Our target was a bacterial HEPN domain protein, with this sequence: MQMHDAWLKKAHSDLLIAKKLFDLNELDLFDGAAYHTQQCAEKAFKSYLAYKKQNIEKTHNLVLLVKLCSQYDAEFESLLNISAILNPYSIKFRYPDDVMVPEKSDLKEAIDSAEVIFKFIKKKISEFNTGQGSIFRKL

We began with this 79-residue minibinder: SNFRILSFRYRSRDGEVYRLRIRVSVVPTLSDTMTENKLTVGGMTIEIIELVRESIRKKYDPEVRKRILSRFREVLADN

The two are predicted to dock like this:
Amino acid sequence: MQMHDAWLKKAHSDLLIAKKLFDLNELDLFDGAAYHTQQCAEKAFKSYLAYKKQNIEKTHNLVLLVKLCSQYDAEFESLLNISAILNPYSIKFRYPDDVMVPEKSDLKEAIDSAEVIFKFIKKKISEFNTGQGSIFRKL
Amino acid sequence: SNFRILSFRYRSRDGEVYRLRIRVSVVPTLSDTMTENKLTVGGMTIEIIELVRESIRKKYDPEVRKRILSRFREVLADN
């Protein structure tokens, strides 16, 4: 399995976890669900950077990650605002005694945003492999 | 101009519960600055626009504001 595939599989897992926790509709799970939306986006961006054979930054800052991706494909700039929305949800586990529980409507938006990011990146990787990759390999 | 407001129920370490609202926006600068109400780091700004204690002792709490922003800074700063 290629490194970018491993990142993308983990990103998909985070998205599914966030959706499952949201569906349970229990307030004690909403901070965890929000965390997984941010993790989905972070791993999806890192999947793309691995696909481009770049060093994986250790940052959790989605705005920085999307700017790095946009250096290879300007369409990533369309993800800046939803990535900034997800950044606050990266707070977890370092401070277990400080709990920030998002409002349900904000969590729904976070899940939708994470899914947009995930599908966008999955499509970018697939388009290259099915179209341009096969053409360039014959050269 | 382009910003989003996110709302939280925040439980602090001492068990106090707050209504917390932050304004989030993307900025072109990469500066790293923090004031009482506002953090700019890593191409974005987080501003506390509401922090209200739900107890009957409603007091402005600058240490809680600083704690919240410092935690965001720790996660969002480079390293």

The site combined a helical surface with an exposed strand. The binder's first strand paired with the target backbone at V99, V101 and E103, while its sheet and helix covered target A84, I85, P88, Y89, I91 and M100. Around the rim, binder arginines met the target's acidic D97, D98 and E109. All the structures, and every verdict on whether a mutation strengthened, weakened or maintained binding, came from computation rather than measurement.

## Position 61

We compared each mutant with the best design so far, the baseline. The first, D to S at position 61, ranked level with the start and was not kept. Neither side chain made steady contact with the target from this binder loop.

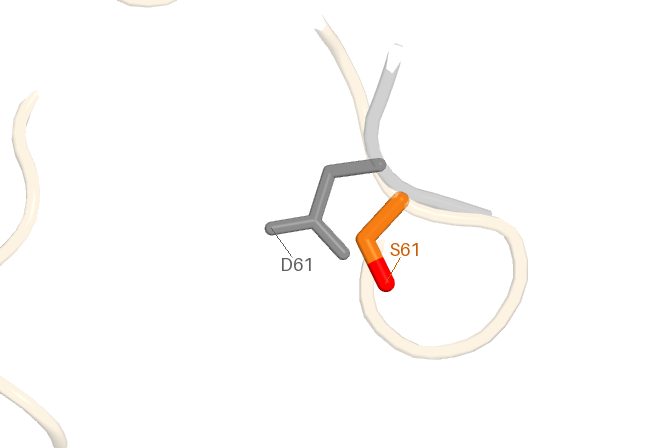
D to S at position 61, with the old side chain gray and the new one orange; target residues, blue in close-ups, are too distant to appear here. The close-ups each come from a single predicted structure, whose polar contacts are dashed; the text goes by what most predictions agree on, which may be fewer bonds.

## Positions 8, 9 and 71

Changing F to Y at position 8, R to Y at 9 and R to S at 71 left the rank about the same. Binder Y8 filled the same pocket, and Y9 kept the hydrogen bond to target V101, which ran between backbones. Binder S71 gave up target Y95 and a salt bridge to D98, resting instead against I91 and F93.

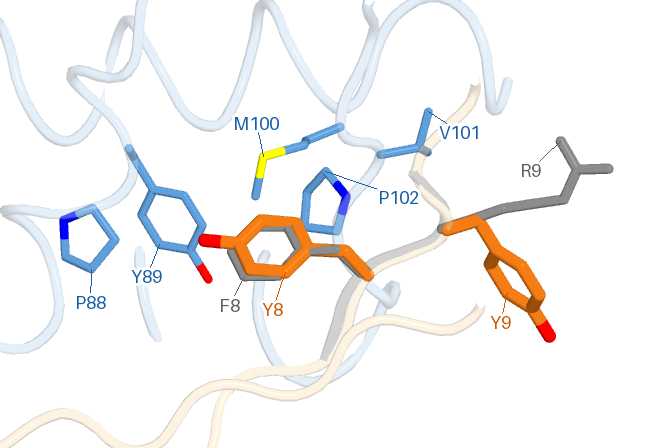
F to Y at position 8 and R to Y at 9, beside target P88, Y89, M100, V101 and P102.

## Positions 5, 6 and 30

Next came I to Y at position 5, L to K at 6 and L to K at 30, which ranked alongside the baseline. Binder K6 lost target P88 but still lay against I85 and D106, adding a salt bridge to E109. Lysine's long hydrocarbon stem may have partly replaced leucine. The other two positions were peripheral.

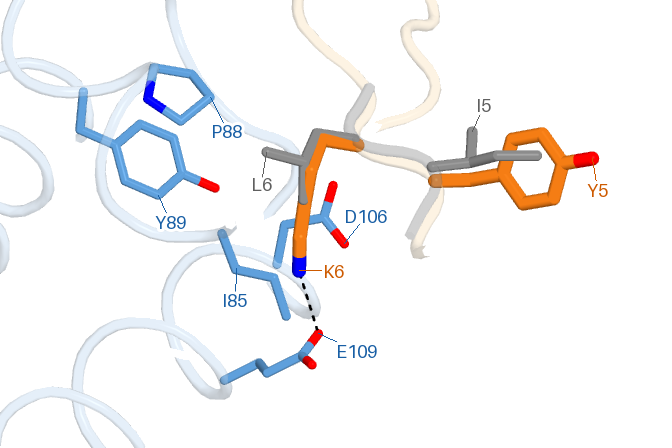
L to K at position 6 and I to Y at 5, with target I85, P88, Y89, D106 and E109.

## Position 5

On its own, I to R at position 5 made no real difference to the rank. Both residues only grazed target D106, and the new charge found no salt bridge.

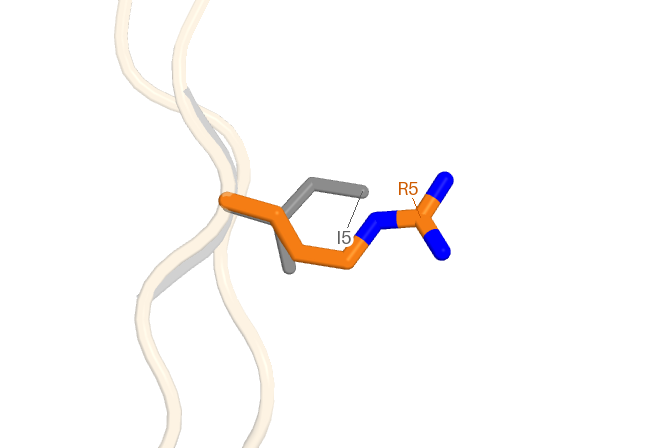
I to R at position 5, with no target residue near enough to draw.

## Positions 9, 26 and 79

The rank also held with R to M at position 9, V to W at 26 and N to K at 79. Binder M9 preserved the backbone bond to target V101 and added packing there. The bulky binder W26 touched target L80 just as valine had, and binder K79 merely brushed target K58.

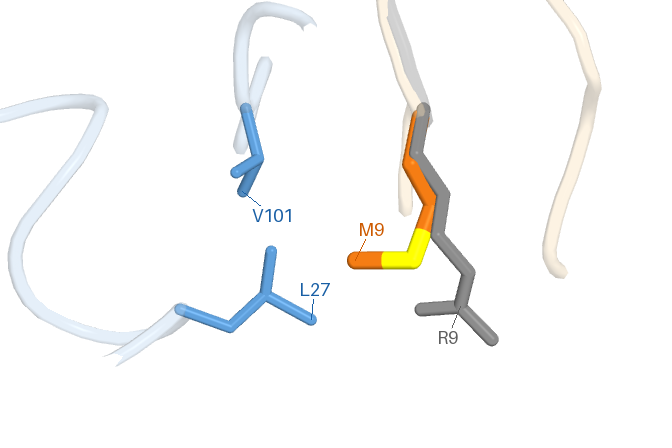
R to M at position 9, near target L27 and V101.

## Positions 6, 22 and 68

A mutant with L to M at position 6, I to V at 22 and I to S at 68 roughly tied with the baseline. The smaller residues at 22 and 68 withdrew from target P88 and M100, respectively. Binder M6 reached target Y89 and binder M44 picked up P88, perhaps compensating.

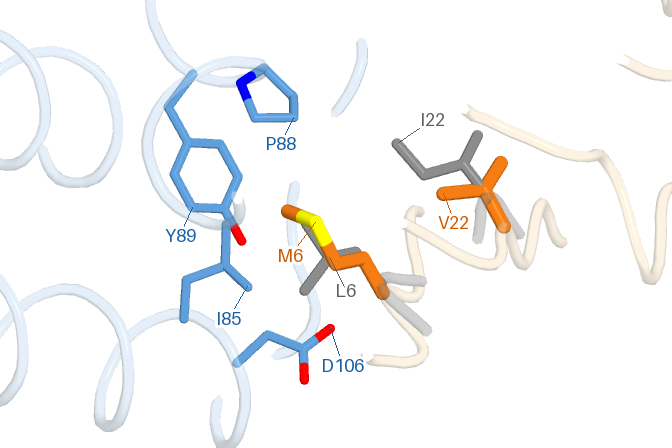
L to M at position 6 and I to V at 22, with target I85, P88, Y89 and D106.

## Position 74

With E to S at position 74, the rank was essentially unchanged. Binder E74 had leaned on target Y95 and hydrogen-bonded to it. Serine did neither, suggesting that this contact was dispensable.

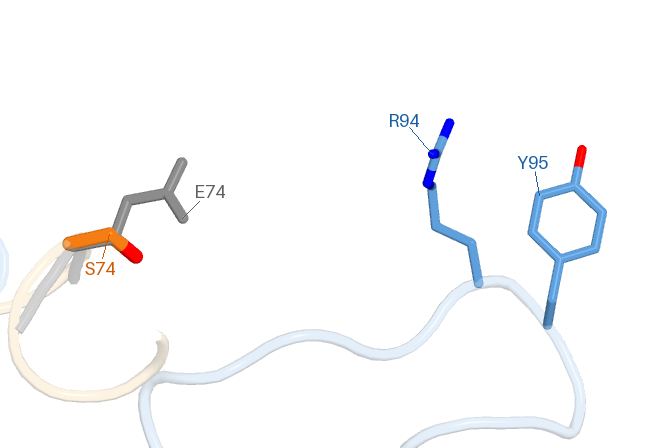
E to S at position 74, near target R94 and Y95.

## Positions 2, 9 and 20

Together, N to Q at position 2, R to S at 9 and L to D at 20 ranked lower, so the starting design stayed. Positions 2 and 9 kept their contacts, but binder D20 lost leucine's packing against target M100, and contacts with target P88, A84 and N61 slipped elsewhere. A charge in a hydrophobic patch was the likeliest cause, although that mutation was not tested alone.

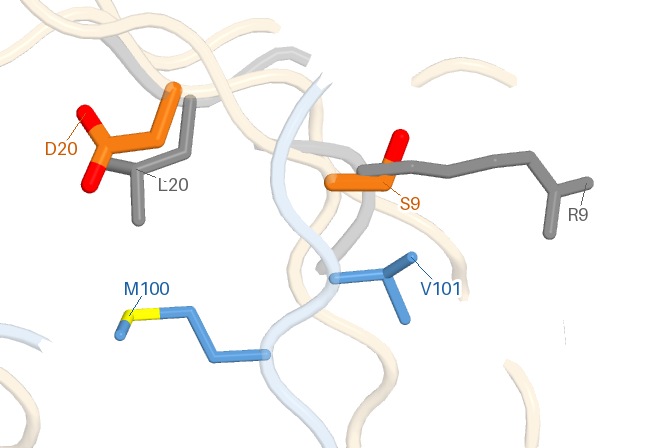
R to S at position 9 and L to D at 20, beside target M100 and V101.

## Position 53

The single mutation R to N at position 53 ranked higher and became the baseline. Neither residue, in the binder's fourth strand, steadily touched the target, so the contacts did not explain the gain.

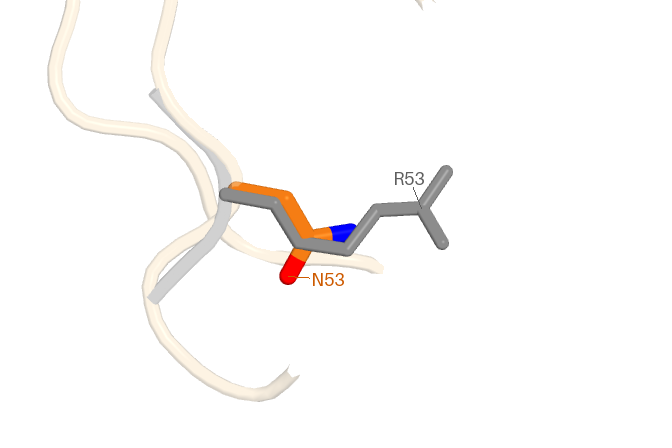
R to N at position 53, with no target residue close enough to show.

## Position 12

Against this new baseline, S to A at position 12 ranked about equally and was left behind. This first-strand residue still only skimmed target D98. Its binder neighbour R11 gained a backbone bond to D98, without evident benefit.

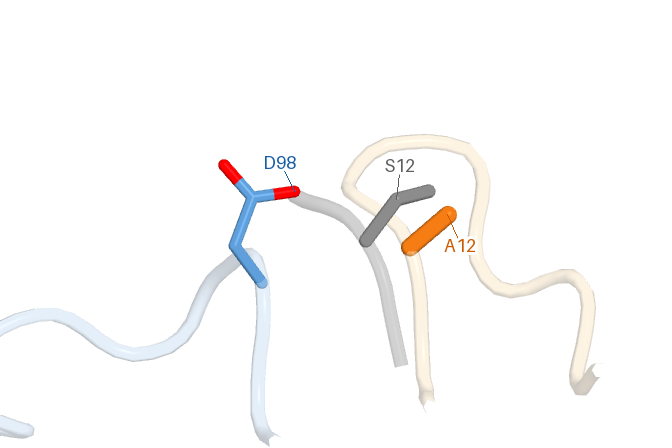
S to A at position 12, beside target D98.

## Positions 8, 22 and 46

Combining F to R at position 8, I to E at 22 and I to Y at 46 scarcely moved the rank. Binder R8 kept the ring's packing partners and hydrogen-bonded to the backbone of target P88, so an aromatic group seemed optional. As binder E22 retreated from that proline, Y46 settled against it, possibly making up the loss.

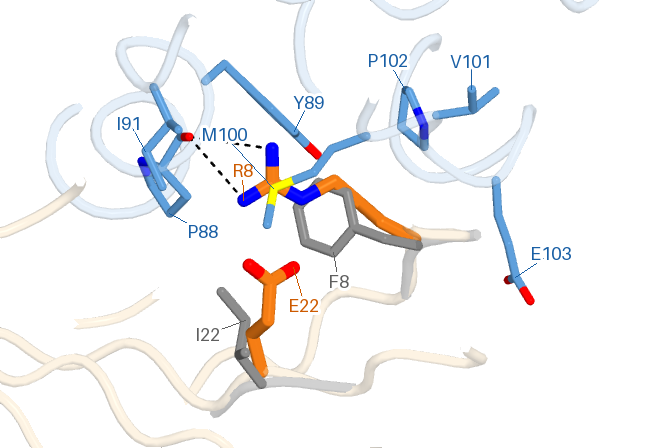
F to R at position 8 and I to E at 22, among target residues including P88, Y89, M100 and P102.

## Position 31

Swapping S to G at position 31 gave a comparable rank. This binder loop residue had no lasting target contact before or after.

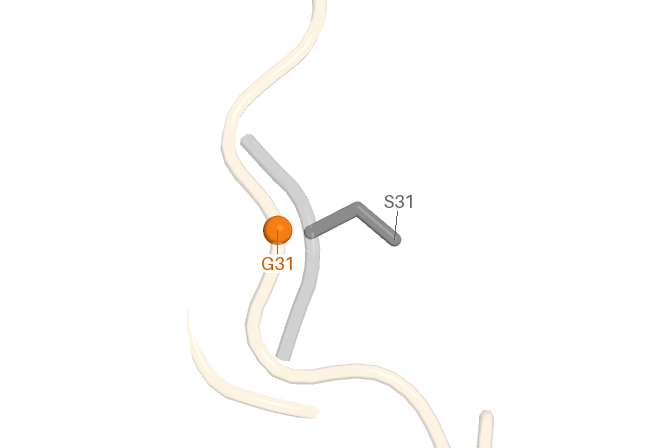
S to G at position 31, with no target residue within drawing range.

## Positions 71, 72 and 78

The mutant carrying R to K at position 71, F to Y at 72 and D to P at 78 ranked higher, and all three joined N53 in the baseline. In the binder helix, K71 retained the salt bridge to target D98, and Y72 still sat against target P88, I91 and M100. Binder P78 newly reached target L64, while binder E74 gained a salt bridge to target R94. Proline may have supplied a stiffer, less polar tail, but no one mutation could be credited.

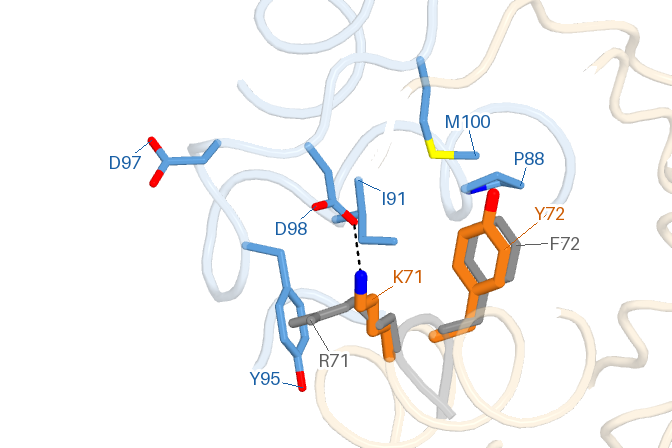
R to K at position 71 and F to Y at 72, with target P88, I91, Y95, D97, D98 and M100.

## Position 12 again

In this background, S to A at position 12 again ranked level. Alanine stayed on the fringe of target D97 and D98, much as serine had lingered near D98.

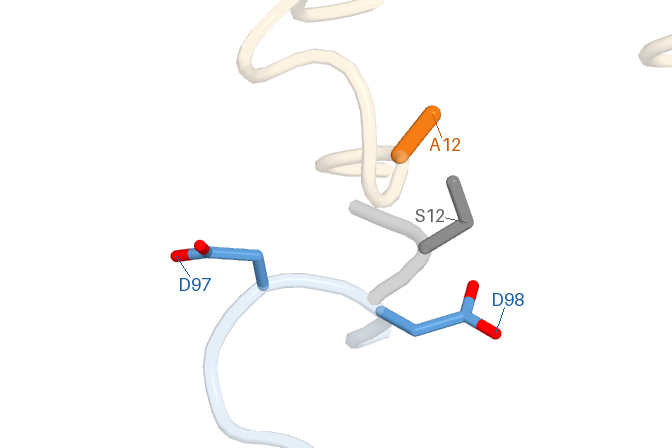
S to A at position 12, near target D97 and D98.

## Positions 12, 52 and 57

Combining S to A at position 12 with V to I at 52 and R to G at 57 also left the rank steady. Position 12 remained marginal, and the other two had no stable target contact in either form.

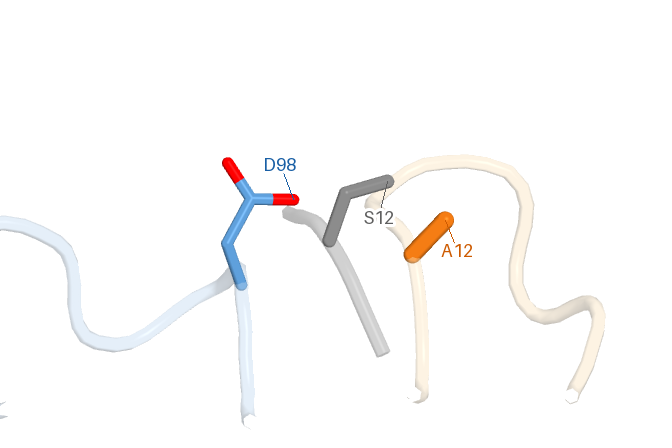
S to A at position 12, with target D98.

## Positions 29, 71 and 74

We saw a similar rank for T to S at position 29, K to R at 71 and E to A at 74. Position 29 stayed off the interface, and binder R71 kept the bridge to target D98. Binder A74 lost target R94 and Y95, again suggesting that glutamate contributed little there.

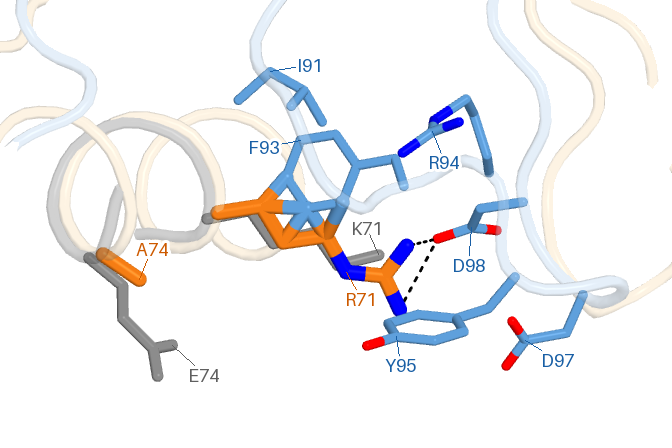
K to R at position 71 and E to A at 74, with target residues including F93, R94, Y95 and D98.

## Positions 71, 76 and 79

With K to T at position 71, L to R at 76 and N to K at 79, the design ranked lower. Binder T71 lost the bridge to target D98, and binder K79 lost a hydrogen bond to the backbone of target K58. Binder R76 traded packing on target N61 for hydrogen bonds to N87 and S90. Since an earlier mutant had tolerated serine at 71, the missing bridge alone was an uncertain explanation, and replacing leucine may have mattered too.

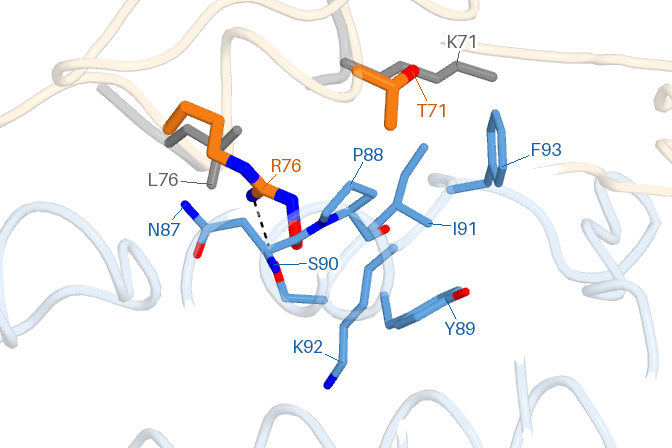
L to R at position 76 and K to T at 71, near target residues including N87, S90, I91 and F93.

## Positions 11, 72 and 76

A lower rank also followed R to Q at position 11, Y to R at 72 and L to F at 76. Binder Q11 kept its backbone bond to target V99 but lost the packing. Binder R72 brought a charge against target I91 and M100, and binder F76 lost the backbone bond to target N61. Binder M44 also left target V63 and A84. Either helix mutation might have disturbed the fit.

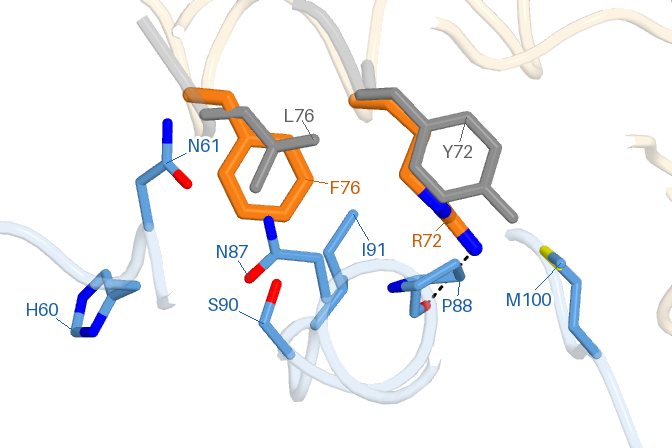
L to F at position 76 and Y to R at 72, with target residues including N61, N87, P88, I91 and M100.

## Positions 8, 11 and 42

Changing F to Y at position 8, R to I at 11 and G to N at 42 ranked below the baseline. Binder Y8 kept its contacts, as before, while I11 held the backbone bond to target V99 but stopped packing there. Binder N42 lost glycine's backbone bond to target N61. That loop may have needed glycine's flexibility, though the loss of binder R11 could also have contributed.

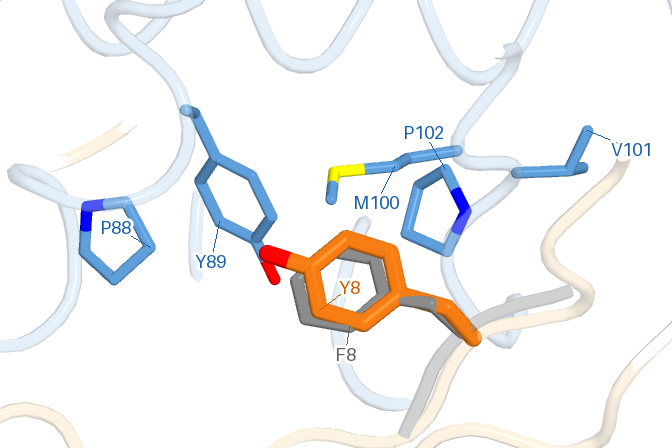
F to Y at position 8, beside target P88, Y89, M100, V101 and P102.

## What the target wanted

The best design carried R to N at position 53, R to K at 71, F to Y at 72 and D to P at 78. It ranked far higher than the start, with a confidently predicted interface.

Its sequence was: SNFRILSFRYRSRDGEVYRLRIRVSVVPTLSDTMTENKLTVGGMTIEIIELVNESIRKKYDPEVRKRILSKYREVLAPN

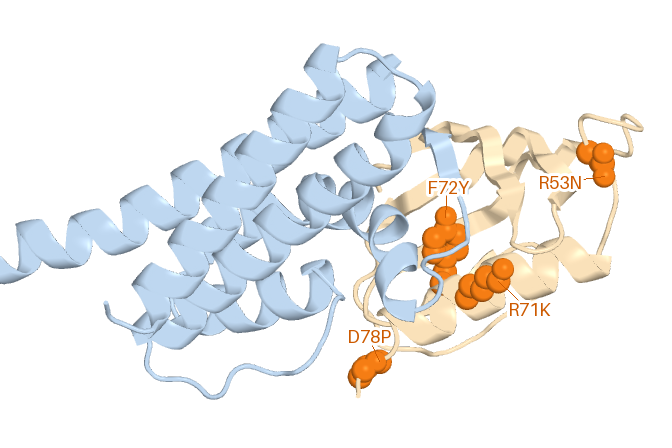
The final complex, with the target pale blue, the binder pale orange and side chains that differ from the start as orange spheres.

The predictions favored a binder strand paired to target E103, V101 and V99 through positions 7, 9 and 11, with considerable side-chain freedom at 9. Beside it, they favored long or bulky residues at binder positions 6 and 8, leucine at 20 and an aromatic ring at 72, together covering target I85, P88, Y89, I91 and M100. At the edges, the best design held target N61 with binder G42 and L76, met target D98 with a positive residue at 71 and touched target L64 with proline at 78. Asparagine at binder position 53 helped for reasons the contacts did not reveal, whereas positions 5, 12 and 74 seemed tolerant.

The changes to avoid were inferred from combined mutations, so each remained a suspect only. With that caution, the predictions favored keeping charge out of binder positions 20 and 72, and leaving R11, G42 and L76 in place.